# Minibinder variants against a Pseudomonas helix-turn-helix protein

The target was a helix-turn-helix domain-containing protein from Pseudomonas.

Target sequence: MSPDTLTDQLSLFLDVLETGSFSAAARRHPLTPSAVARRIDNLESAVGSRLFTRSTHAVRATPAGNAFAERARRIIEQLRLARAEA

Starting binder: VDPDLVPSPEERRYREELAATYPPMPALARLFDEVIEVGRETGSARRIKQARRHVLELAYAPQEYYRREQARRRAA

Predicted structure:
């Protein structure tokens, strides 16, 4: 597989948000939990904002992360539909 | 080529603003360009036009949070 696009990074972000766990999201992708965390860190750097808080017990979205997710879902859905219509 | 697959002049201006945003947000400009590429691959003009709009709106979600925080602090 080629290096990740930002659309792939957004899909991963949404999976982490849904599951609340880097490990659970990793199982949905061919990735390790550390690779998931690294890619989320890269996305946060690119966006210029923290999207998750991280504790030993849970990964939770920040308010900025929830706002980001709302738009990210719309982008990913439109791309999915565009590909399905091709 | 369907004209809705190509960014409008207004969309191009906003895309340039994304690239110049402090700190620069080249990732969101890259995402905008990735959406254009999916349009080239699929020909799905309406979907891609909507996706471009959502990318531009995404650029302001974290900044809108900061604006709300500053307003609350001034009210306190």
């Amino acid at each position: 597989m080629s290096p990740d696009t930002l659309t792939d990074q957004l899909s991963l972000f949404l999976d982490v948000l849904e599951t609340g766990s880097f490990s659970a999201a990793a199982r949905r992708h061919p990735l390790t939990p550390s690779a998931v965390a690294r890619r989320i860190d890269n996305l946060e750097s690119a966006v210029g904002s923290r999207l998750f808080t991280r504790s030993t017990h849970a990964v939770r979205a920040t308010p900025a992360g929830n706002a980001f997710a709302e738009r990210a879902r719309r982008i990913i859905e439109q791309l999915r539909l565009a590909r399905a219509e091709a | 080529v369907d004209p809705d697959l190509v960014p409008s002049p207004e969309e191009r201006r906003y895309r340039e603003e994304l690239a110049a945003t402090y700190p620069p947000m080249p990732a969101l400009a890259r995402l905008f360009d990735e959406v254009i590429e999916v349009g080239r691959e699929t020909g799905s003009a309406r979907r891609i036009k909507q996706a471009r709009r959502h990318v531009l709106e995404l650029a302001y979600a974290p900044q809108e949070y900061y604006r709300r925080e500053q307003a609350r602090r001034r009210a306190a």

All structures and binding effects here are model predictions, and experiments might show otherwise.

## Variant 1

Introducing I to L at position 48 gave a predicted decline in binding, so the starting binder remained the running best. I48, in binder helix 3, had only grazed target L79 and A82. The leucine variant could not be placed reliably on the target, leaving the cause unclear.

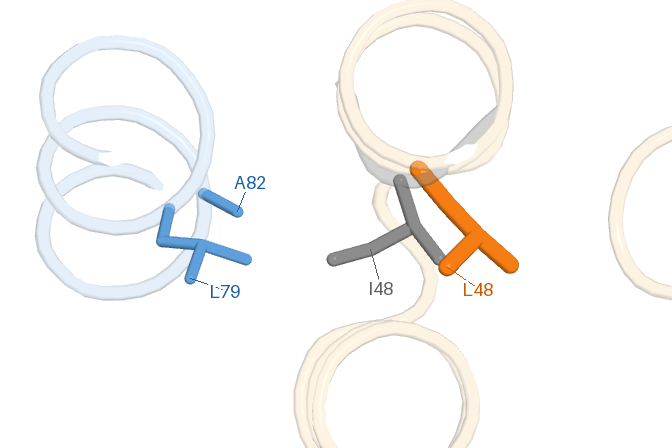
I to L at position 48 near target L79 and A82, with the old side chain gray, the new one orange and target residues blue. These views use one predicted model apiece and draw its polar contacts as dashes; a bond that most other predictions lack is treated as absent in the text.

## Variant 2

With H to D at position 54, the binder was predicted to rank alongside the running best, which stayed in place. In helix 3, histidine had rested against target R74 and I75. Aspartate kept I75 and formed a salt bridge with target R71. Gains and losses elsewhere, including lost helix 2 contacts, may have evened things out.

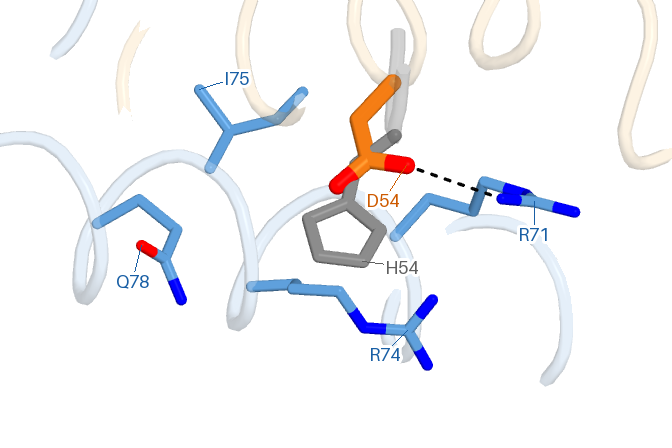
H to D at position 54, with target R71, R74, I75 and Q78.

## Variant 3

Compared with the running best, the binder carrying R to L at position 30 showed essentially no change in predicted affinity and was not kept. Arginine in helix 2 had packed against target L6, which leucine hardly reached. Binder L31 and E34 also lost packing, apparently at little cost.

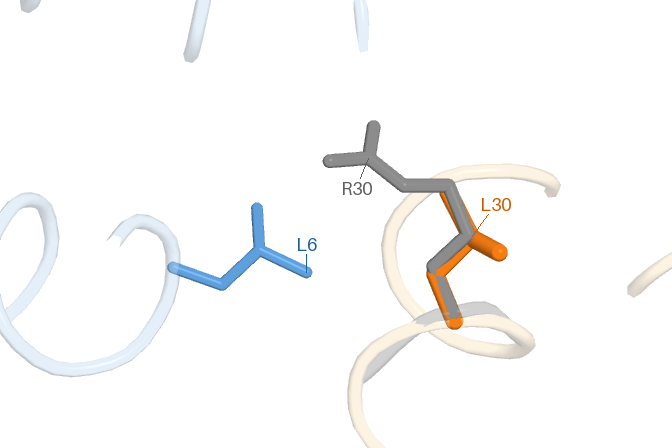
R to L at position 30, with target L6.

## Variant 4

Swapping V to I at position 35 brought a decline in modelled binding and was discarded. Both side chains packed against target L79 from helix 2, so the contacts did not explain the loss. The extra methyl group may have crowded the site.

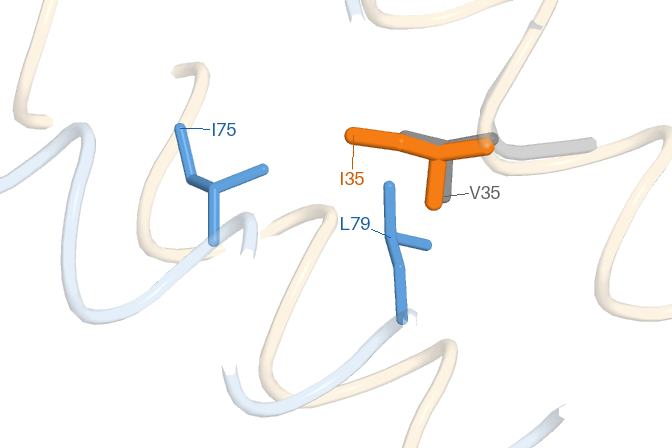
V to I at position 35, with target I75 and L79.

## Variant 5

With L to E at position 58, the binder fell far below the running best in predicted binding. Leucine in helix 3 had lain against target F68 and R71, and the variant had no dependable bound structure. Burying a carboxylate beside an aromatic ring was probably costly, even with arginine nearby.

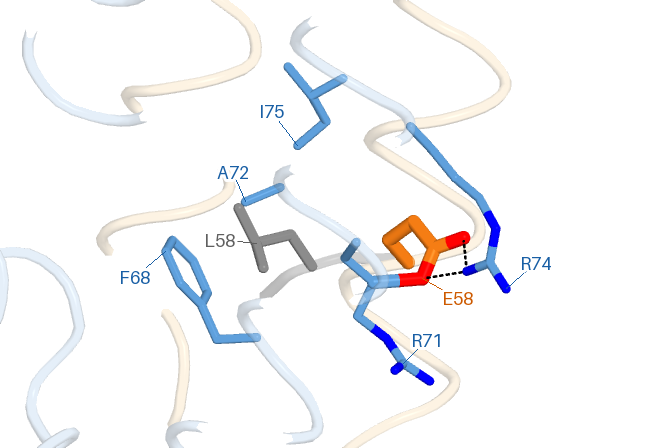
L to E at position 58, with target F68, R71 and their neighbours.

## Variant 6

Relative to the running best, the binder carrying P to M at position 62 showed a large gain in predicted affinity and became the new running best. Proline in helix 3 had only brushed target S49 and A64. Methionine reached target F68, and binder Y66 gained a hydrogen bond to the backbone of target V47. A long, flexible, nonpolar side chain probably filled hydrophobic space that proline had left empty.

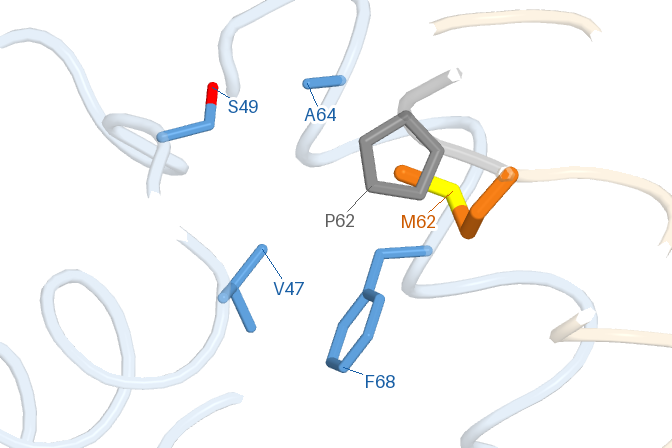
P to M at position 62, with target V47, S49, A64 and F68.

## Variant 7

Introducing S to Q at position 44 improved predicted binding, and the swap was carried forward. In the loop between binder helices 2 and 3, serine had touched target A82 and hydrogen-bonded to its backbone. Glutamine gave up that bond but packed against both A82 and E85, so its reach may have helped. Elsewhere, binder Y22 replaced Y66 in bonding to the target V47 backbone, and binder R47 gained a hydrogen bond to target Q78.

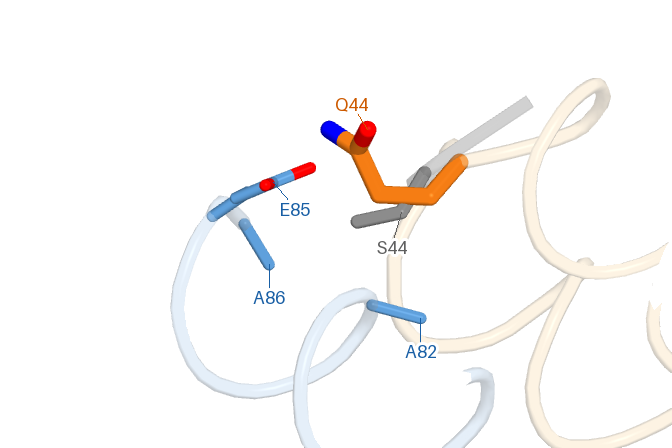
S to Q at position 44, with target A82, E85 and A86.

## Variant 8

With A to H at position 51, the binder was predicted to rank far below the running best. This helix 3 alanine had sat just within reach of target I75, Q78 and L79. No trustworthy complex emerged with histidine, whose ring may have been too bulky for the gap.

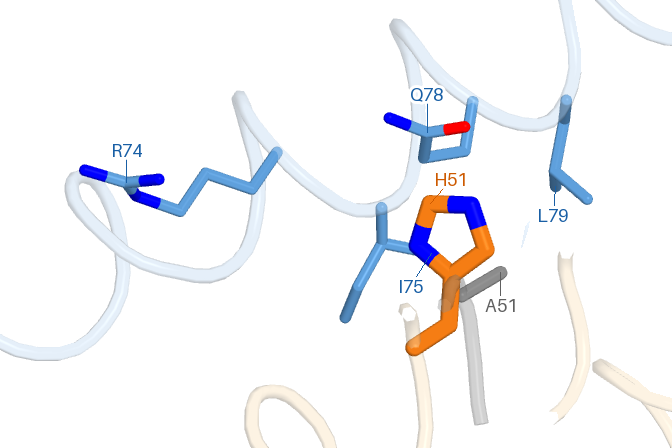
A to H at position 51, laid onto the earlier design's pose, with target R74, I75, Q78 and L79.

## Variant 9

Against the running best, the binder carrying R to P at position 30 showed a gain in predicted affinity and took its place. Proline packed against target L6, as arginine had. Binder Q44 gained target A86 and binder L58 gained target I75, while binder P24 lost target G48. Since leucine had made no difference here, proline's backbone constraint on helix 2 seemed a likelier cause than removal of the charge.

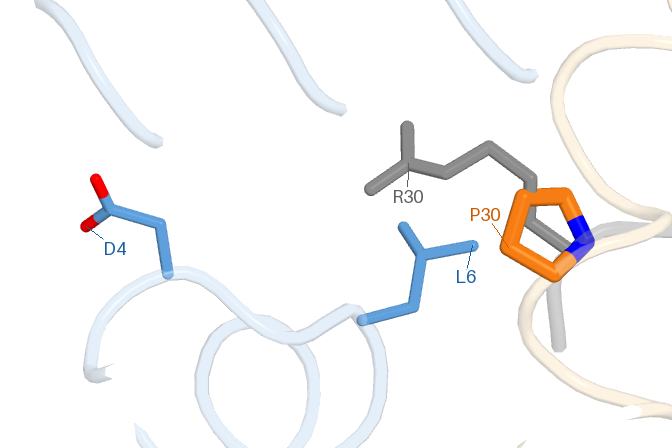
R to P at position 30, with target D4 and L6.

## Variant 10

Swapping Q to H at position 44 lowered predicted binding, so glutamine stayed. Histidine retained target A82 and E85 but missed A86, and binder L58 lost target I75. From this loop, a rigid ring perhaps followed the end of the target helix less well than a flexible chain.

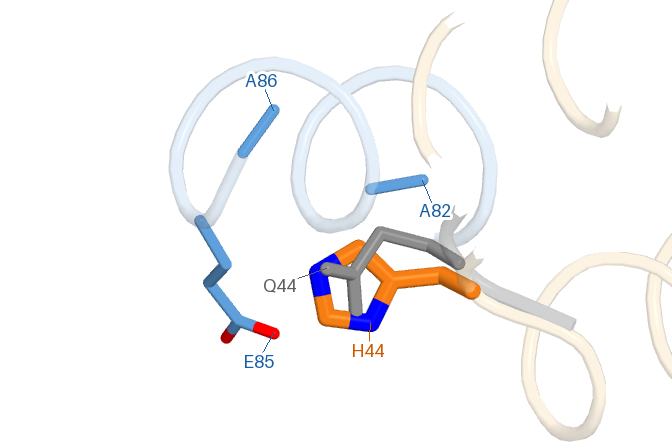
Q to H at position 44, with target A82, E85 and A86.

## Variant 11

With T to W at position 42, the binder landed far below the running best in modelled binding. Both residues, in helix 2, contacted target A82, R83 and A86, so the contacts offered no explanation. The large indole may have fitted poorly where threonine sufficed.

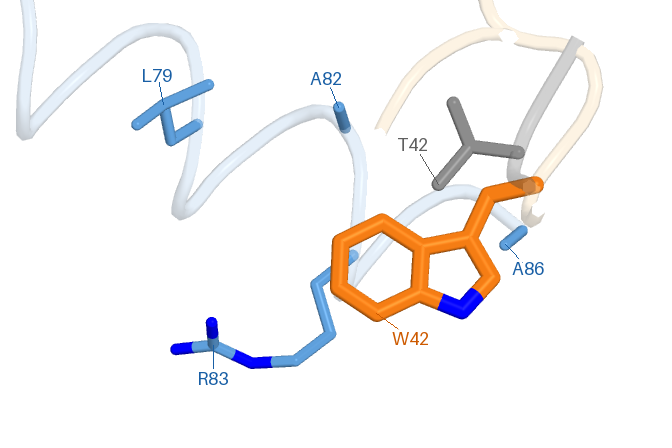
T to W at position 42, with target L79, A82, R83 and A86.

## Variant 12

Compared with the running best, the binder carrying V to Q at position 38 showed a large loss of predicted affinity. Valine in helix 2 had packed against target L79 and R83. Glutamine kept L79 and hydrogen-bonded to R83, but that bond probably could not repay the cost of placing a polar amide beside leucine.

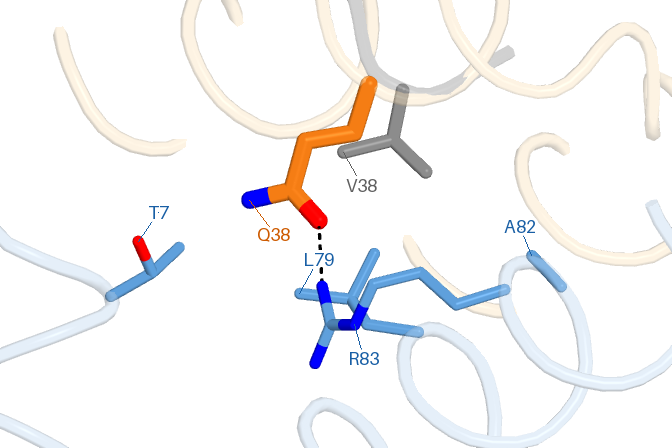
V to Q at position 38, with target T7, L79, A82 and R83.

## Variant 13

Introducing M to E at position 62 caused a steep decline in predicted binding. In the running best, methionine lay against target V47, A67 and F68. Glutamate kept only F68 of these and hydrogen-bonded to target S49, while binder Y22 lost its bond to V47. Length alone seemed insufficient, as this patch apparently needed a nonpolar side chain.

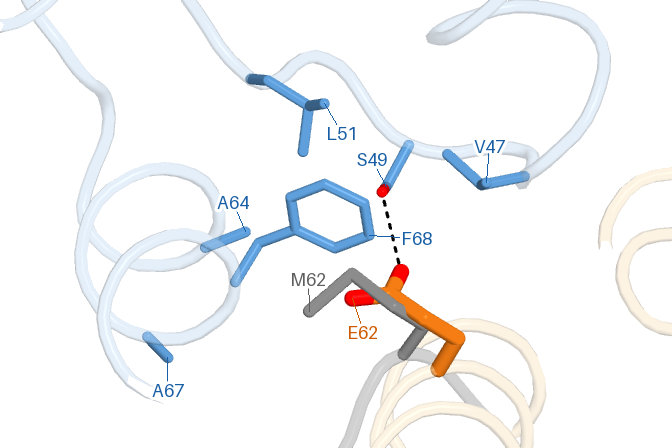
M to E at position 62, with target V47, S49, A67 and F68.

## Variant 14

With E to R at position 34, the binder was predicted to rank below the running best. From helix 2, glutamate had packed against target T5, L6 and T7, hydrogen-bonding to T7 and to the backbone of L6 and T7. Arginine lost all of this and brought its positive charge close to target R83. Exposed backbone amides at the start of a helix favor a carboxylate, which likely explained the drop.

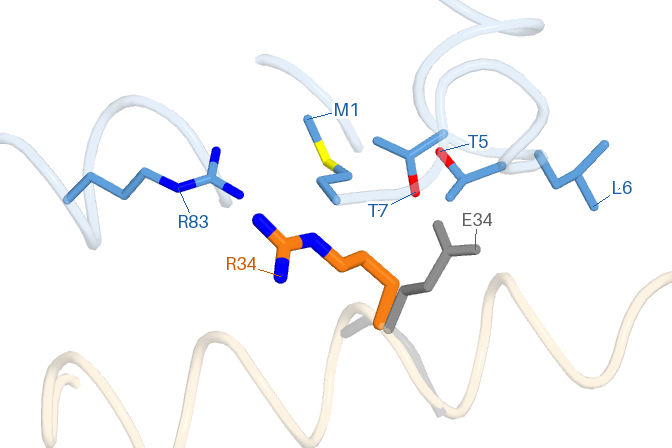
E to R at position 34, with target T5, L6, T7 and R83.

## Variant 15

Relative to the running best, the binder carrying A to G at position 51 showed a large loss of computed affinity. Glycine still skimmed target I75 and Q78 but no longer L79, and binder Q44 lost target A86. With histidine also disfavored, alanine seemed to offer the right small size, along with better helix stability than glycine.

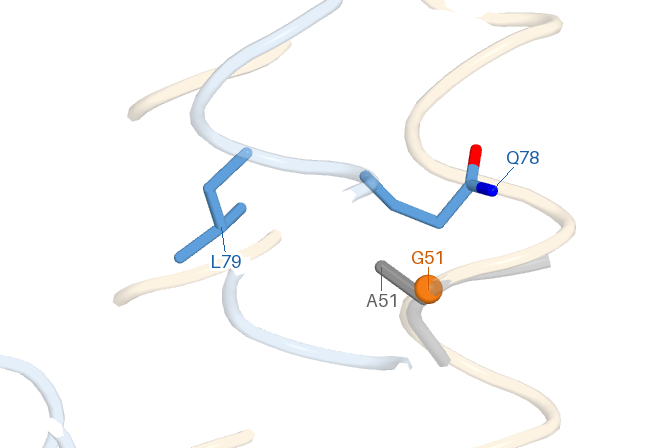
A to G at position 51, with target Q78 and L79.

## Variant 16

Swapping P to W at position 24 sharply reduced predicted binding. Tryptophan in helix 2 packed against target V47, as proline had, but binder Y22 lost its hydrogen bond to the V47 backbone and binder L31 lost target T7. Proline may have been holding this stretch of the binder in shape.

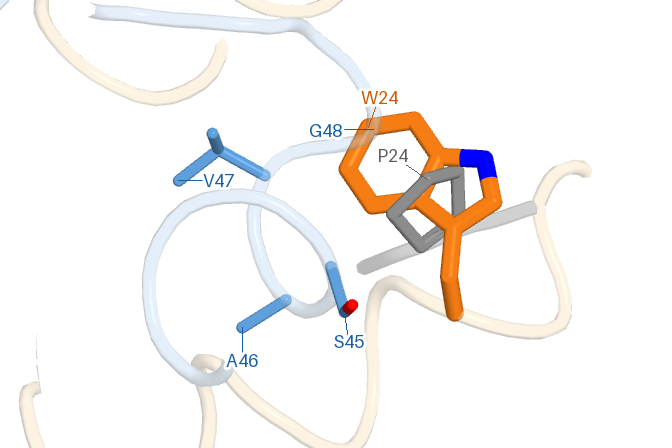
P to W at position 24, with target S45, A46, V47 and G48.

## Variant 17

With Y to L at position 65, the binder ranked below the running best in predicted binding. Tyrosine in helix 3 had spanned target P63, A64 and A67, whereas leucine reached only A64. A broad ring probably covered these small residues better.

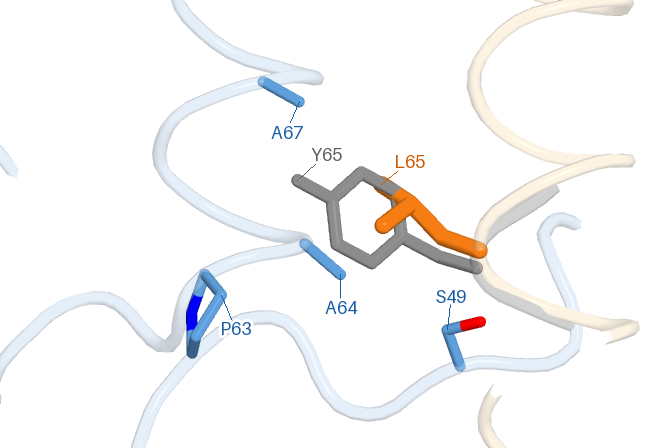
Y to L at position 65, with target S49, P63, A64 and A67.

## Variant 18

Against the running best, the binder carrying P to V at position 24 showed a large loss of predicted affinity. Valine kept target V47 and added A46, so lost packing was not the explanation. As tryptophan had also fared badly, proline's backbone geometry seemed more important than side-chain size.

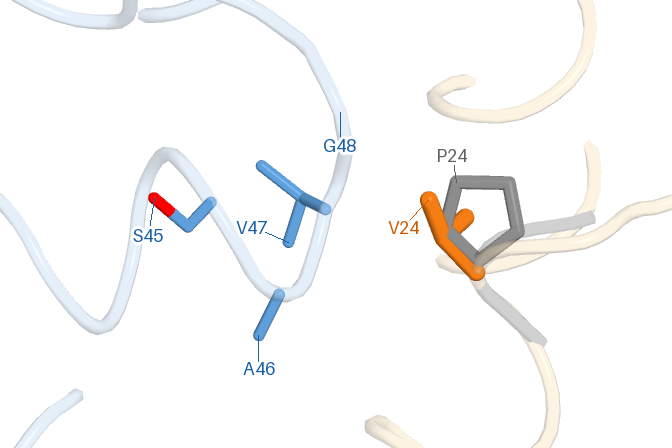
P to V at position 24, with target S45, A46, V47 and G48.

## Variant 19

Introducing R to Y at position 47 left predicted binding about the same, and arginine was retained. From helix 3, it had packed against target L81 and A82, hydrogen-bonded to Q78 and formed a salt bridge with E85. Tyrosine packed against the same residues, and binder Q44 gained a hydrogen bond to the E85 backbone. These gains may have offset arginine's lost polar interactions.

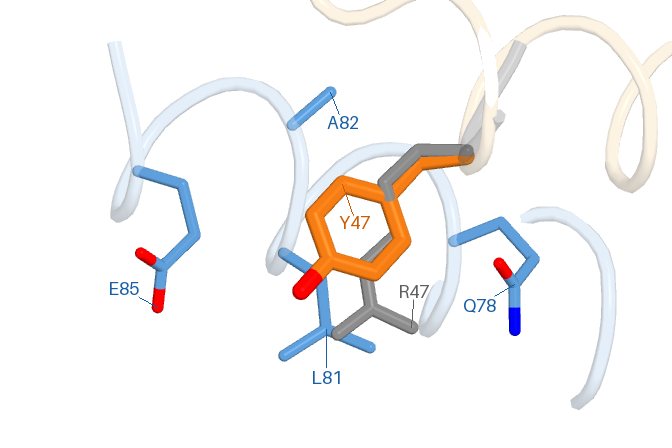
R to Y at position 47, with target Q78, L81, A82 and E85.

## The final design

The overall best combined P to M at position 62, S to Q at position 44 and R to P at position 30. Its predicted binding was far better than the starting binder's, with a confidently modelled interface.

Final binder: VDPDLVPSPEERRYREELAATYPPMPALAPLFDEVIEVGRETGQARRIKQARRHVLELAYAMQEYYRREQARRRAA

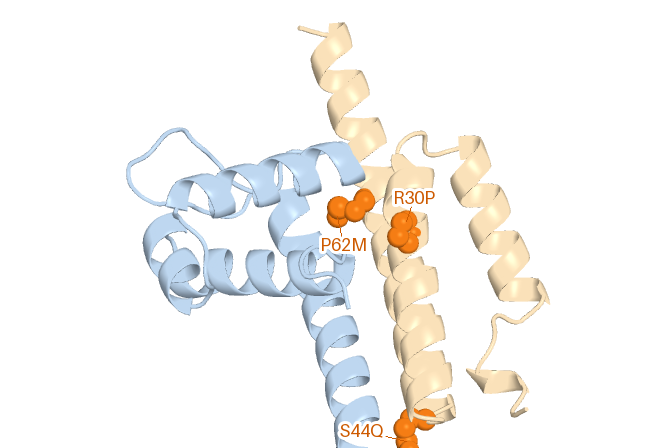
The final complex, with the target pale blue, the binder pale orange and side chains that differ from the start as orange spheres.

## What this target wants

The predictions favored a nonpolar core, with binder L58 and M62 against target F68, and binder V35 and V38 against target L79. Binder Y65 suited the patch around target P63, and binder E34 supplied an acidic partner for the backbone of target L6 and T7.

Fit appeared equally important. The models preferred alanine at binder position 51, isoleucine at 48, compact threonine at 42, flexible glutamine at 44 and proline at 24 and 30. Positions 47 and 54 were more tolerant, accepting tyrosine and aspartate respectively.

The predictions argued against charged or polar swaps at 38, 58 and 62, even where a hydrogen bond formed. They also disfavored a positive charge at 34, added bulk at 35, 42 or 51, glycine at 51 and replacing the proline at 24.